# Shaping a minibinder against a GreA/GreB domain protein

The target is a transcription elongation factor GreA/GreB C-terminal domain-containing protein.

Target sequence: MDKQVLLDDVIAQLEQNVVTLTSAMEKTVDAATNEETVPEHKYDTLALEASYLAHGQAVRLEQVKSDIALLRKMVLNPFSSLDNVRLTAVVEIEDEDEVVSRFFVLPCAGGLTIEEATIKVVTPHSPLGKALIGKSIDDEVVVSIGEKLTHYAIIHLY

Starting binder: SFEEKKEEAKELLKEVKKLLKEAKKLYKASKDKEQKHFLKVIIILFESLREGVKQEVKYAVNYGDEEKLEENIEELEPYVEFLERVYKFVKSEN

Co-folded model of the target and the binder:
Amino acid sequence: MDKQVLLDDVIAQLEQNVVTLTSAMEKTVDAATNEETVPEHKYDTLALEASYLAHGQAVRLEQVKSDIALLRKMVLNPFSSLDNVRLTAVVEIEDEDEVVSRFFVLPCAGGLTIEEATIKVVTPHSPLGKALIGKSIDDEVVVSIGEKLTHYAIIHLY
Amino acid sequence: SFEEKKEEAKELLKEVKKLLKEAKKLYKASKDKEQKHFLKVIIILFESLREGVKQEVKYAVNYGDEEKLEENIEELEPYVEFLERVYKFVKSEN
Repeated sequence: MDKQVLLDDVIAQLEQNVVTLTSAMEKTVDAATNEETVPEHKYDTLALEASYLAHGQAVRLEQVKSDIALLRKMVLNPFSSLDNVRLTAVVEIEDEDEVVSRFFVLPCAGGLTIEEATIKVVTPHSPLGKALIGKSIDDEVVVSIGEKLTHYAIIHLY
Repeated sequence: SFEEKKEEAKELLKEVKKLLKEAKKLYKASKDKEQKHFLKVIIILFESLREGVKQEVKYAVNYGDEEKLEENIEELEPYVEFLERVYKFVKSEN
């Protein structure tokens, strides 16, 4: 398993998000400012309110840029069967039905799926991530999602 | 509960999508240049905002993050309320 390829895929997906959000913001600004002949104006109050709500988009864009910068500085650690789960680990867990799931432990980008569609990013502060951090191979991991408790065992660490 | 918040977030995303479809219909039917321009700006902006929140909801559902779902709901509610007011305002002008 080449973890740098996995990390690069996460970064590339985030970079695409930046392009998408930036394009949307540019189109919105262009549409608003290219009204050089627009009369004063029955829509001005609603347009101002829309601008306020767009602030959430700008905050999201800045967070994504910050996440990219953080990931680019990451040093990927090799893991052995004796190590504990920590940042940069790829963890394989098995549930009670012997279904295997794989997670890449990163400080951000939780929920992203990597191009293989079989690995998901998990962060240490999420419920699953909190349950995984500090555990090792063969440890039992119990995660509560909604009212359901799910039991996992850590079977591989990379 | 997590399941209640999951359903609420999904319903709010669906409502935003529905309101954007109605805004697009108003945009296509409008003969008022100022109204068409306003609707175009709103549609572009809120499609982007909805897509951003949709991805965050997908994450929160996948990892059982109830607190994140609550944040997503709080973000989506004003979007729905605003788009409803846009719809009513434009209809009253037509």

All structures and outcomes here come from computation, not from experiment.

## Binder helix 2 and the target's helices

Step 1 is F46I, and the predicted outcome is improved engagement of the target. In the binder's helix 2, Phe46 rests on target Leu53, whereas isoleucine only grazes it. Binder Leu49 now reaches Leu53, so the smaller side chain may let its neighbor settle in. This design becomes the incumbent.

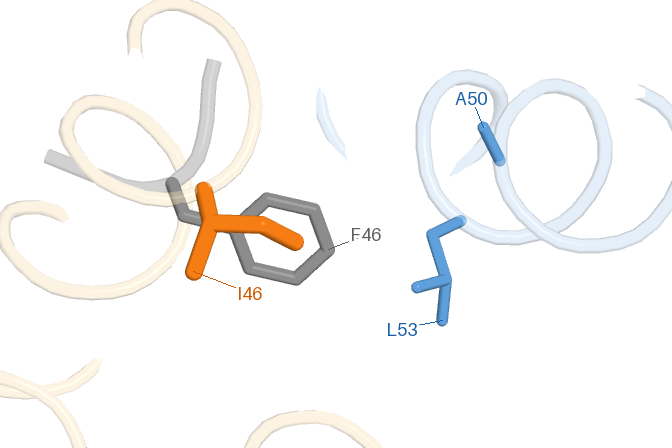
F46I beside target Ala50 and Leu53, with the old side chain gray, the new one orange and target residues blue. Dashes in these pictures mark polar contacts in a single prediction; the description keeps to bonds found in a majority of the models.

Step 2, L45R, leaves the modelled hold on the target looser than the incumbent's. Binder Leu45 lies against target Thr28, Ala50, Ala54 and Gln57. Arginine gives up Gln57 and adds a hydrogen bond to target Ser51, which probably cannot repay placing a long, charged group on this largely nonpolar patch. The swap is dropped.

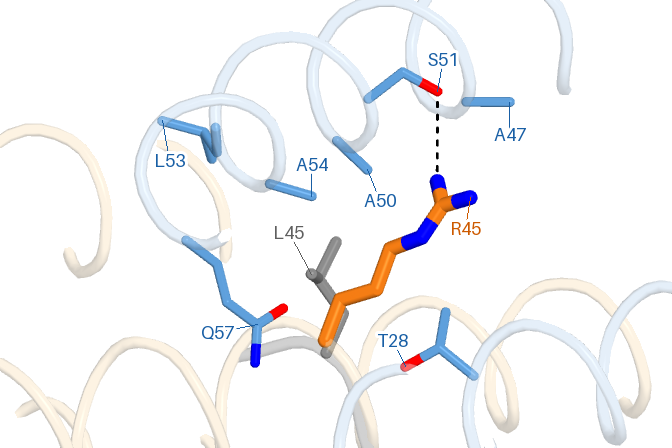
L45R among target Thr28, Ala50, Ser51, Ala54 and Gln57.

For step 3, F38L, the computed binding verdict is neutral. Like the phenylalanine, the binder's leucine covers target Tyr43 and Leu46, and it also reaches Ala47. An aliphatic side chain seems to serve here about as well as a ring. The incumbent stays.

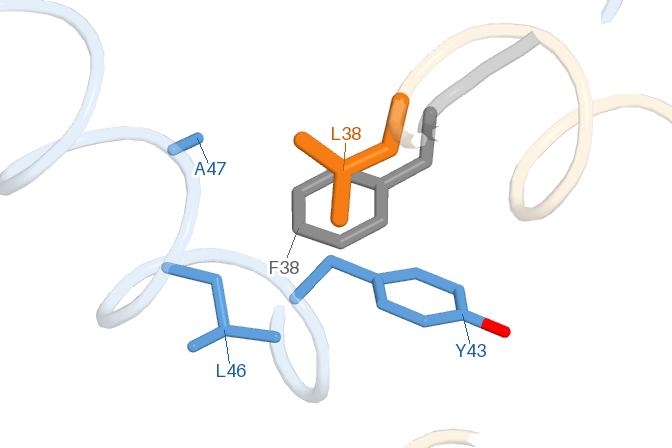
F38L against target Tyr43, Leu46 and Ala47.

## Around target Glu49 and Gln57

Step 4 pairs N62E with F82W, and predicted binding drops sharply. At binder position 62, glutamate forms a salt bridge with target Lys120 but loses asparagine's hydrogen bond to the backbone of target Gly111. In helix 3, binder Trp82 hydrogen-bonds to target Glu49 but lacks phenylalanine's contact with target Leu46. Either trade could be the costly one, and neither is kept.

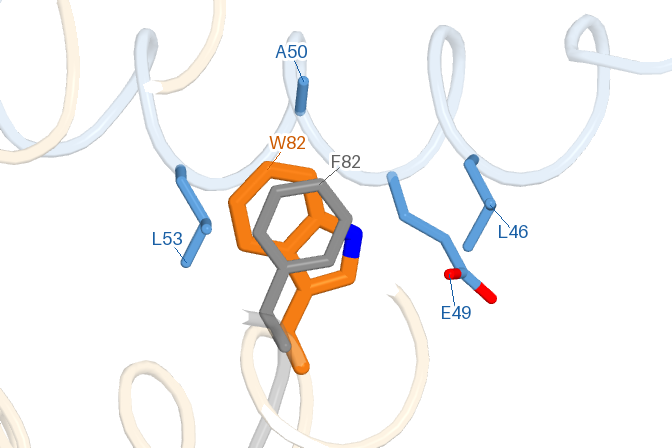
F82W beside target Leu46, Glu49, Ala50 and Leu53.

Step 5 brings I42V and S48G, and expected affinity improves. Binder position 42 goes from brushing target Ala50 to having no lasting contact. Binder Gly48 gives up serine's hydrogen bond to target Gln57, while binder Leu45 gains target Leu53. Trimming may let the helices fit together better, though the contacts do little to explain the gain. Both swaps are carried forward.

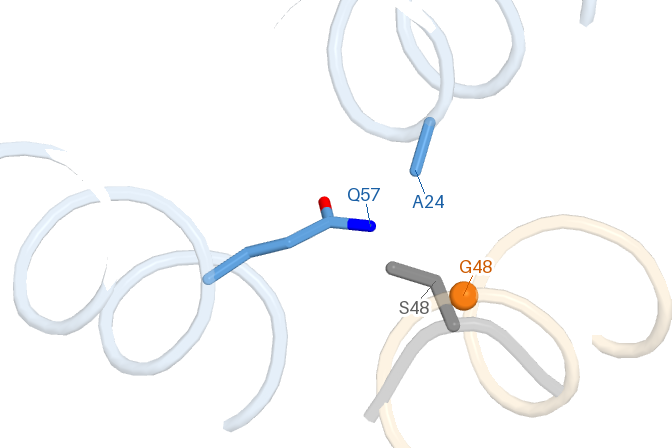
S48G near target Ala24 and Gln57.

In step 6, engineering L45F, L49V, R85Q and E93D into the incumbent greatly loosens modelled binding. Binder Phe45 exchanges target Ala50 for Gln57, and the shorter Val49 no longer reaches target Leu53. Binder Gln85 cannot make arginine's salt bridge with target Glu49, whereas Asp93 keeps glutamate's links to target Lys42 and Tyr43. Lost packing and the lost charge pair are both plausible causes. All four swaps are discarded.

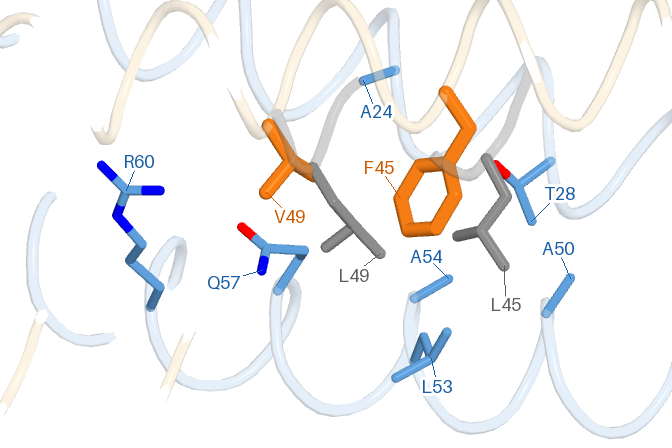
L45F and L49V near target Thr28, Ala50, Leu53, Ala54 and Gln57.

Step 7 combines F38R, Y59F and R85M, and the predicted outcome is a large loss. The variant has no reliable placement on the target, so only the old contacts can guide us. Arginine puts a charge where binder Phe38 covers target Tyr43 and Leu46, and methionine removes the charge facing target Glu49. Y59F merely deletes a hydroxyl from the ring lying on target Gly111 and Leu112, so it seems the mildest change. The incumbent stands.

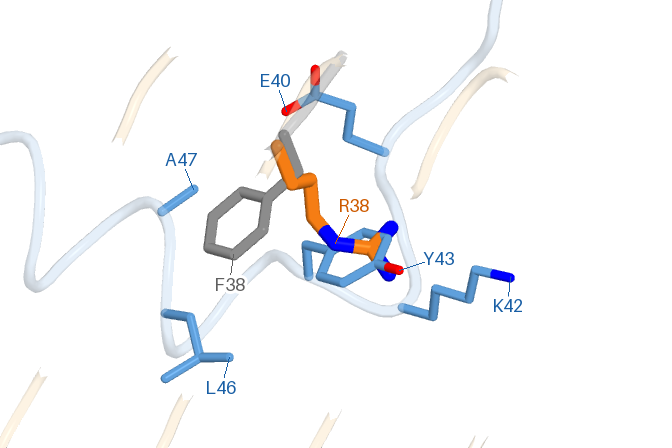
F38R near target Tyr43, Leu46 and Ala47, with the variant overlaid on the earlier design's pose.

## The target's strands and nearby helices

Step 8, with A23L, Y59L and G64F, leaves the computed hold tighter than the incumbent's. Binder position 23, in helix 1, makes no lasting target contact before or after, and Leu59 keeps tyrosine's contacts with target Gly111 and Leu112. In the loop after helix 2, binder Phe64 settles onto target Ile145, which glycine hardly reaches. This added hydrophobic contact is a likely contributor, though it is not tested alone. All three swaps are kept.

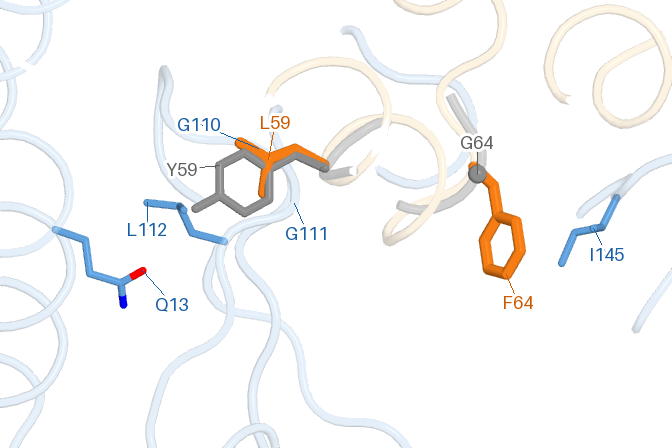
Y59L and G64F beside target Gly111, Leu112 and Ile145.

For step 9, comprising E3Y, I44V, L45A and Q55R, the predicted binding verdict is favorable. Two binder positions join the interface: Tyr3 lies on target Ile145 and Gly146, and Arg55 on target Asn17. Binder Val44 keeps isoleucine's contact with target Lys27 and adds Thr28 and Ala31. Meanwhile Ala45 gives up most of leucine's packing. Smaller central side chains may seat the helix better, or the new outer contacts may outweigh that loss. All four swaps enter the incumbent.

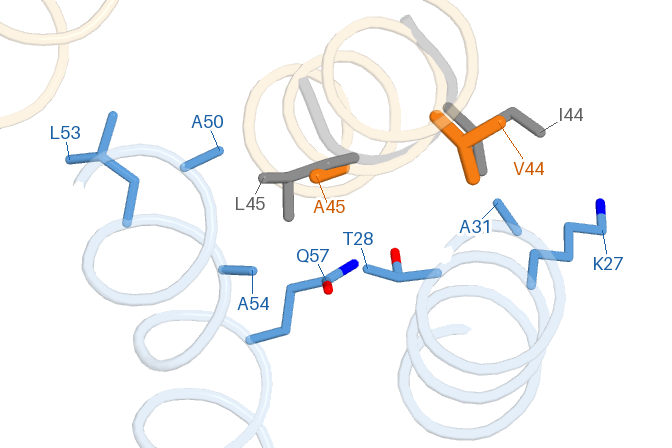
L45A and I44V facing target Lys27, Thr28, Ala31, Ala54 and Gln57.

Given R55A and E75W in step 10, modelled binding falls steeply. Binder Ala55 is too short to reach target Asn17. In helix 3, binder Trp75 leans on target Arg60 but cannot form glutamate's salt bridge with it. Either loss may matter, and both swaps are dropped.

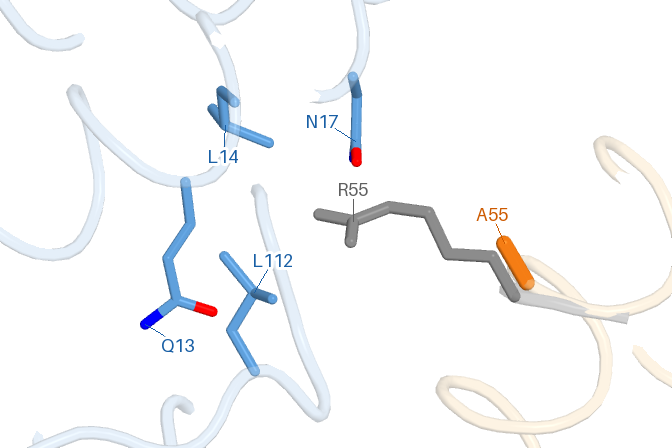
R55A near target Gln13, Leu14, Asn17 and Leu112.

Step 11 tries G48Q, N62L and R85N, and expected affinity worsens greatly. Again no dependable complex emerges, so any explanation is tentative. Glutamine adds bulk at binder position 48, close to target Ala24 and Gln57. Leucine lacks the amide with which binder Asn62 bonds to the backbone of target Gly111, and Asn85 has no charge to offer target Glu49. None is kept.

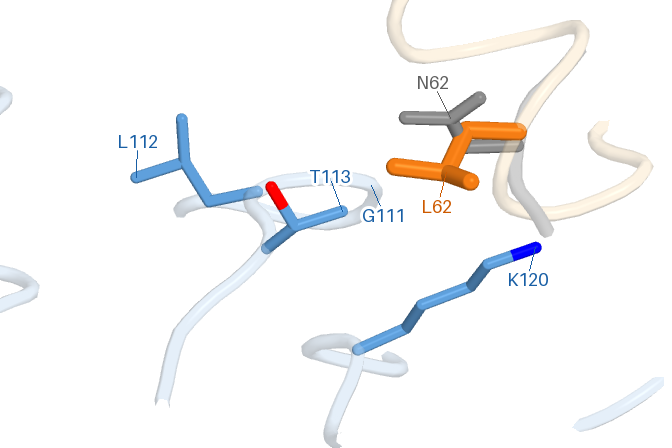
N62L near target Gly111, Thr113 and Lys120, with the variant overlaid on the earlier design's pose.

Introduced into the incumbent in step 12, L59F and E67Y roughly preserve predicted binding. Binder Phe59 covers target Gly111 and Leu112 just as leucine does, which suggests that this ring was not the main trouble in step 7. At binder position 67, tyrosine replaces a salt bridge to target Lys130 with packing on target Pro127. The incumbent is retained.

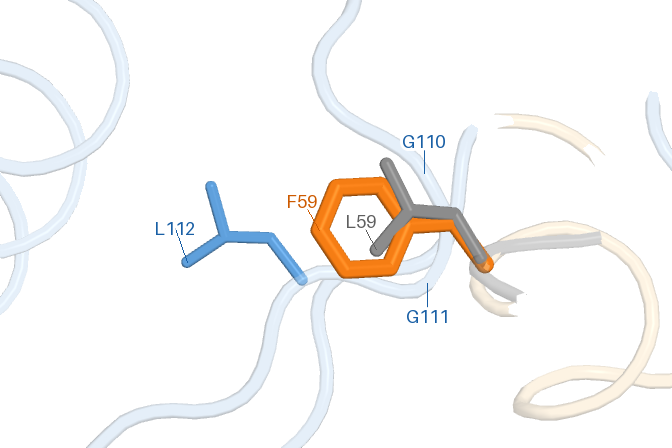
L59F against target Gly110, Gly111 and Leu112.

## The loops bordering the site

Step 13 makes E34Y, A45E and R85H, and the computed outcome is a loss of engagement. Binder Tyr34 still touches target Val38 and Glu40 but loses Pro39. Binder Glu45 makes more contact than alanine, including a hydrogen bond to the backbone of target Ala54, yet it brings charge to the same patch as in step 2. Binder His85 rests on target Leu46 instead of pairing with Glu49. The blame cannot be divided, and the swaps are set aside.

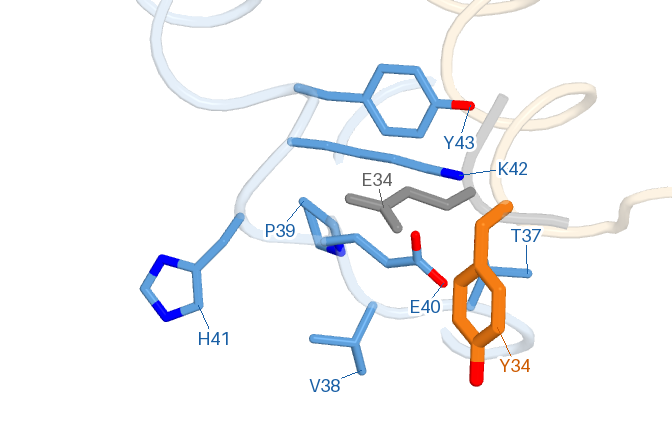
E34Y beside target Val38, Pro39 and Glu40.

Step 14, with E56D and Y63H, leaves the modelled hold about as it was. Although shorter than glutamate, binder Asp56 keeps the salt bridge to target Arg60. Binder His63 retains tyrosine's contacts with target Gly110, Gly111, Val122 and Ser126, and adds hydrogen bonds to Thr123 and Ser126. These may only repay the cost of shedding water. The incumbent stays.

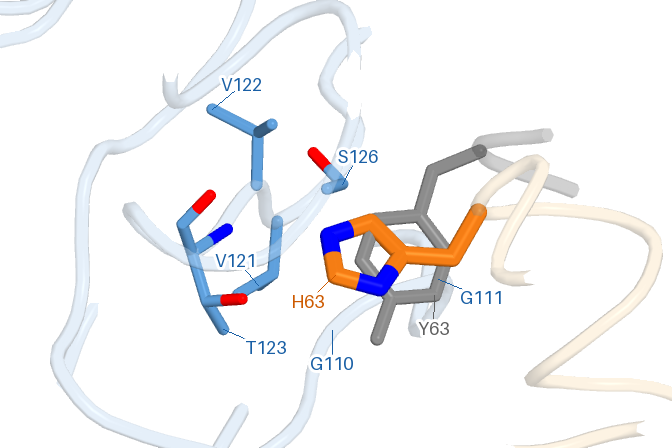
Y63H among target Gly110, Gly111, Val122, Thr123 and Ser126.

For step 15, which combines K40P, R55E, F64L and F89W, the predicted binding verdict is strongly unfavorable. Binder Leu64 still meets target Ile145, and Trp89 still covers target Tyr43 and Leu46, but Glu55 loses target Asn17. Like lysine, binder Pro40 only skims target Ala31. However, proline lacks a backbone NH and may distort helix 2, which would fit the target contacts lost by nearby binder His37 and Val44. None of these swaps is adopted.

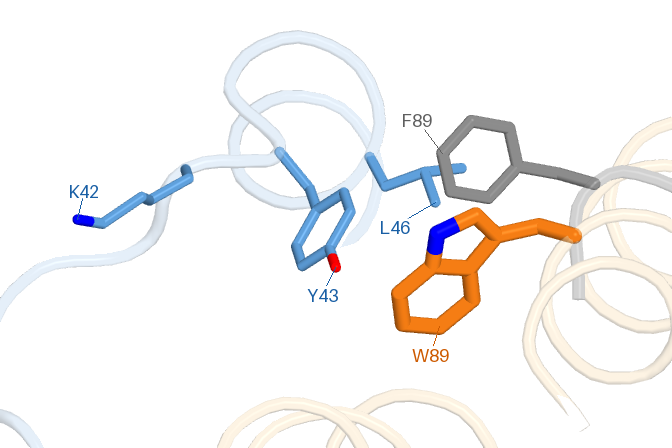
F89W beside target Lys42, Tyr43 and Leu46.

## What this target wants from a binder

The best design is the one from step 9, predicted to bind far better than the start and with a confidently modelled interface. It carries E3Y, A23L, I42V, I44V, L45A, F46I, S48G, Q55R, Y59L and G64F.

Final binder: SFYEKKEEAKELLKEVKKLLKELKKLYKASKDKEQKHFLKVVIVAIEGLREGVKREVKLAVNYFDEEKLEENIEELEPYVEFLERVYKFVKSEN

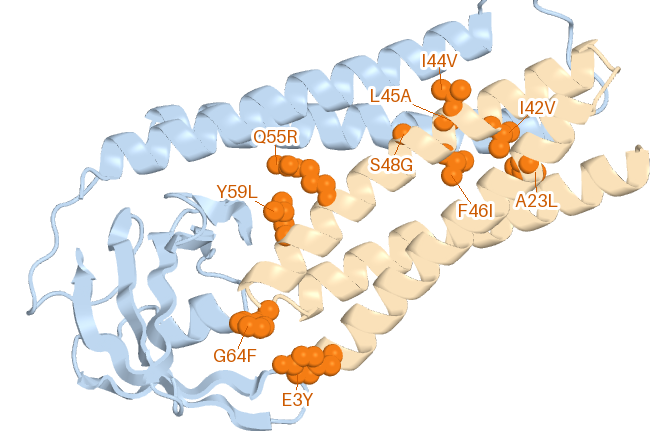
The final complex, with the target pale blue, the binder pale orange and side chains that differ from the start shown as orange spheres.

The predictions favor hydrophobic cover for the target's helical face. Binder Phe38 (or leucine) and Phe89 cover target Tyr43 and Leu46, while binder Leu49, Tyr79 and Phe82 gather on target Leu53. Modest side chains suit the middle of helix 2, as in Val44, Ala45, Ile46 and Gly48. On the target's strands, the favored design places Tyr3 and Phe64 on target Ile145, and leucine or phenylalanine serves at binder position 59. Position 63 appears to accept tyrosine or histidine.

Around this packing, the predictions favor specific polar partners: binder Arg85 for target Glu49, acids at binder positions 56 and 75 for target Arg60, binder Asn62 for the backbone of target Gly111, and binder Arg55 for target Asn17. Every variant that replaces Arg85, Glu75, Asn62 or Arg55 fares worse, though always alongside other swaps.

The predictions argue against arginine at binder position 45 and, less directly, against other large or charged residues there, charge at 38, bulk at 48 and proline within helix 2. An extra hydrogen bond is no guarantee of better predicted binding to this target.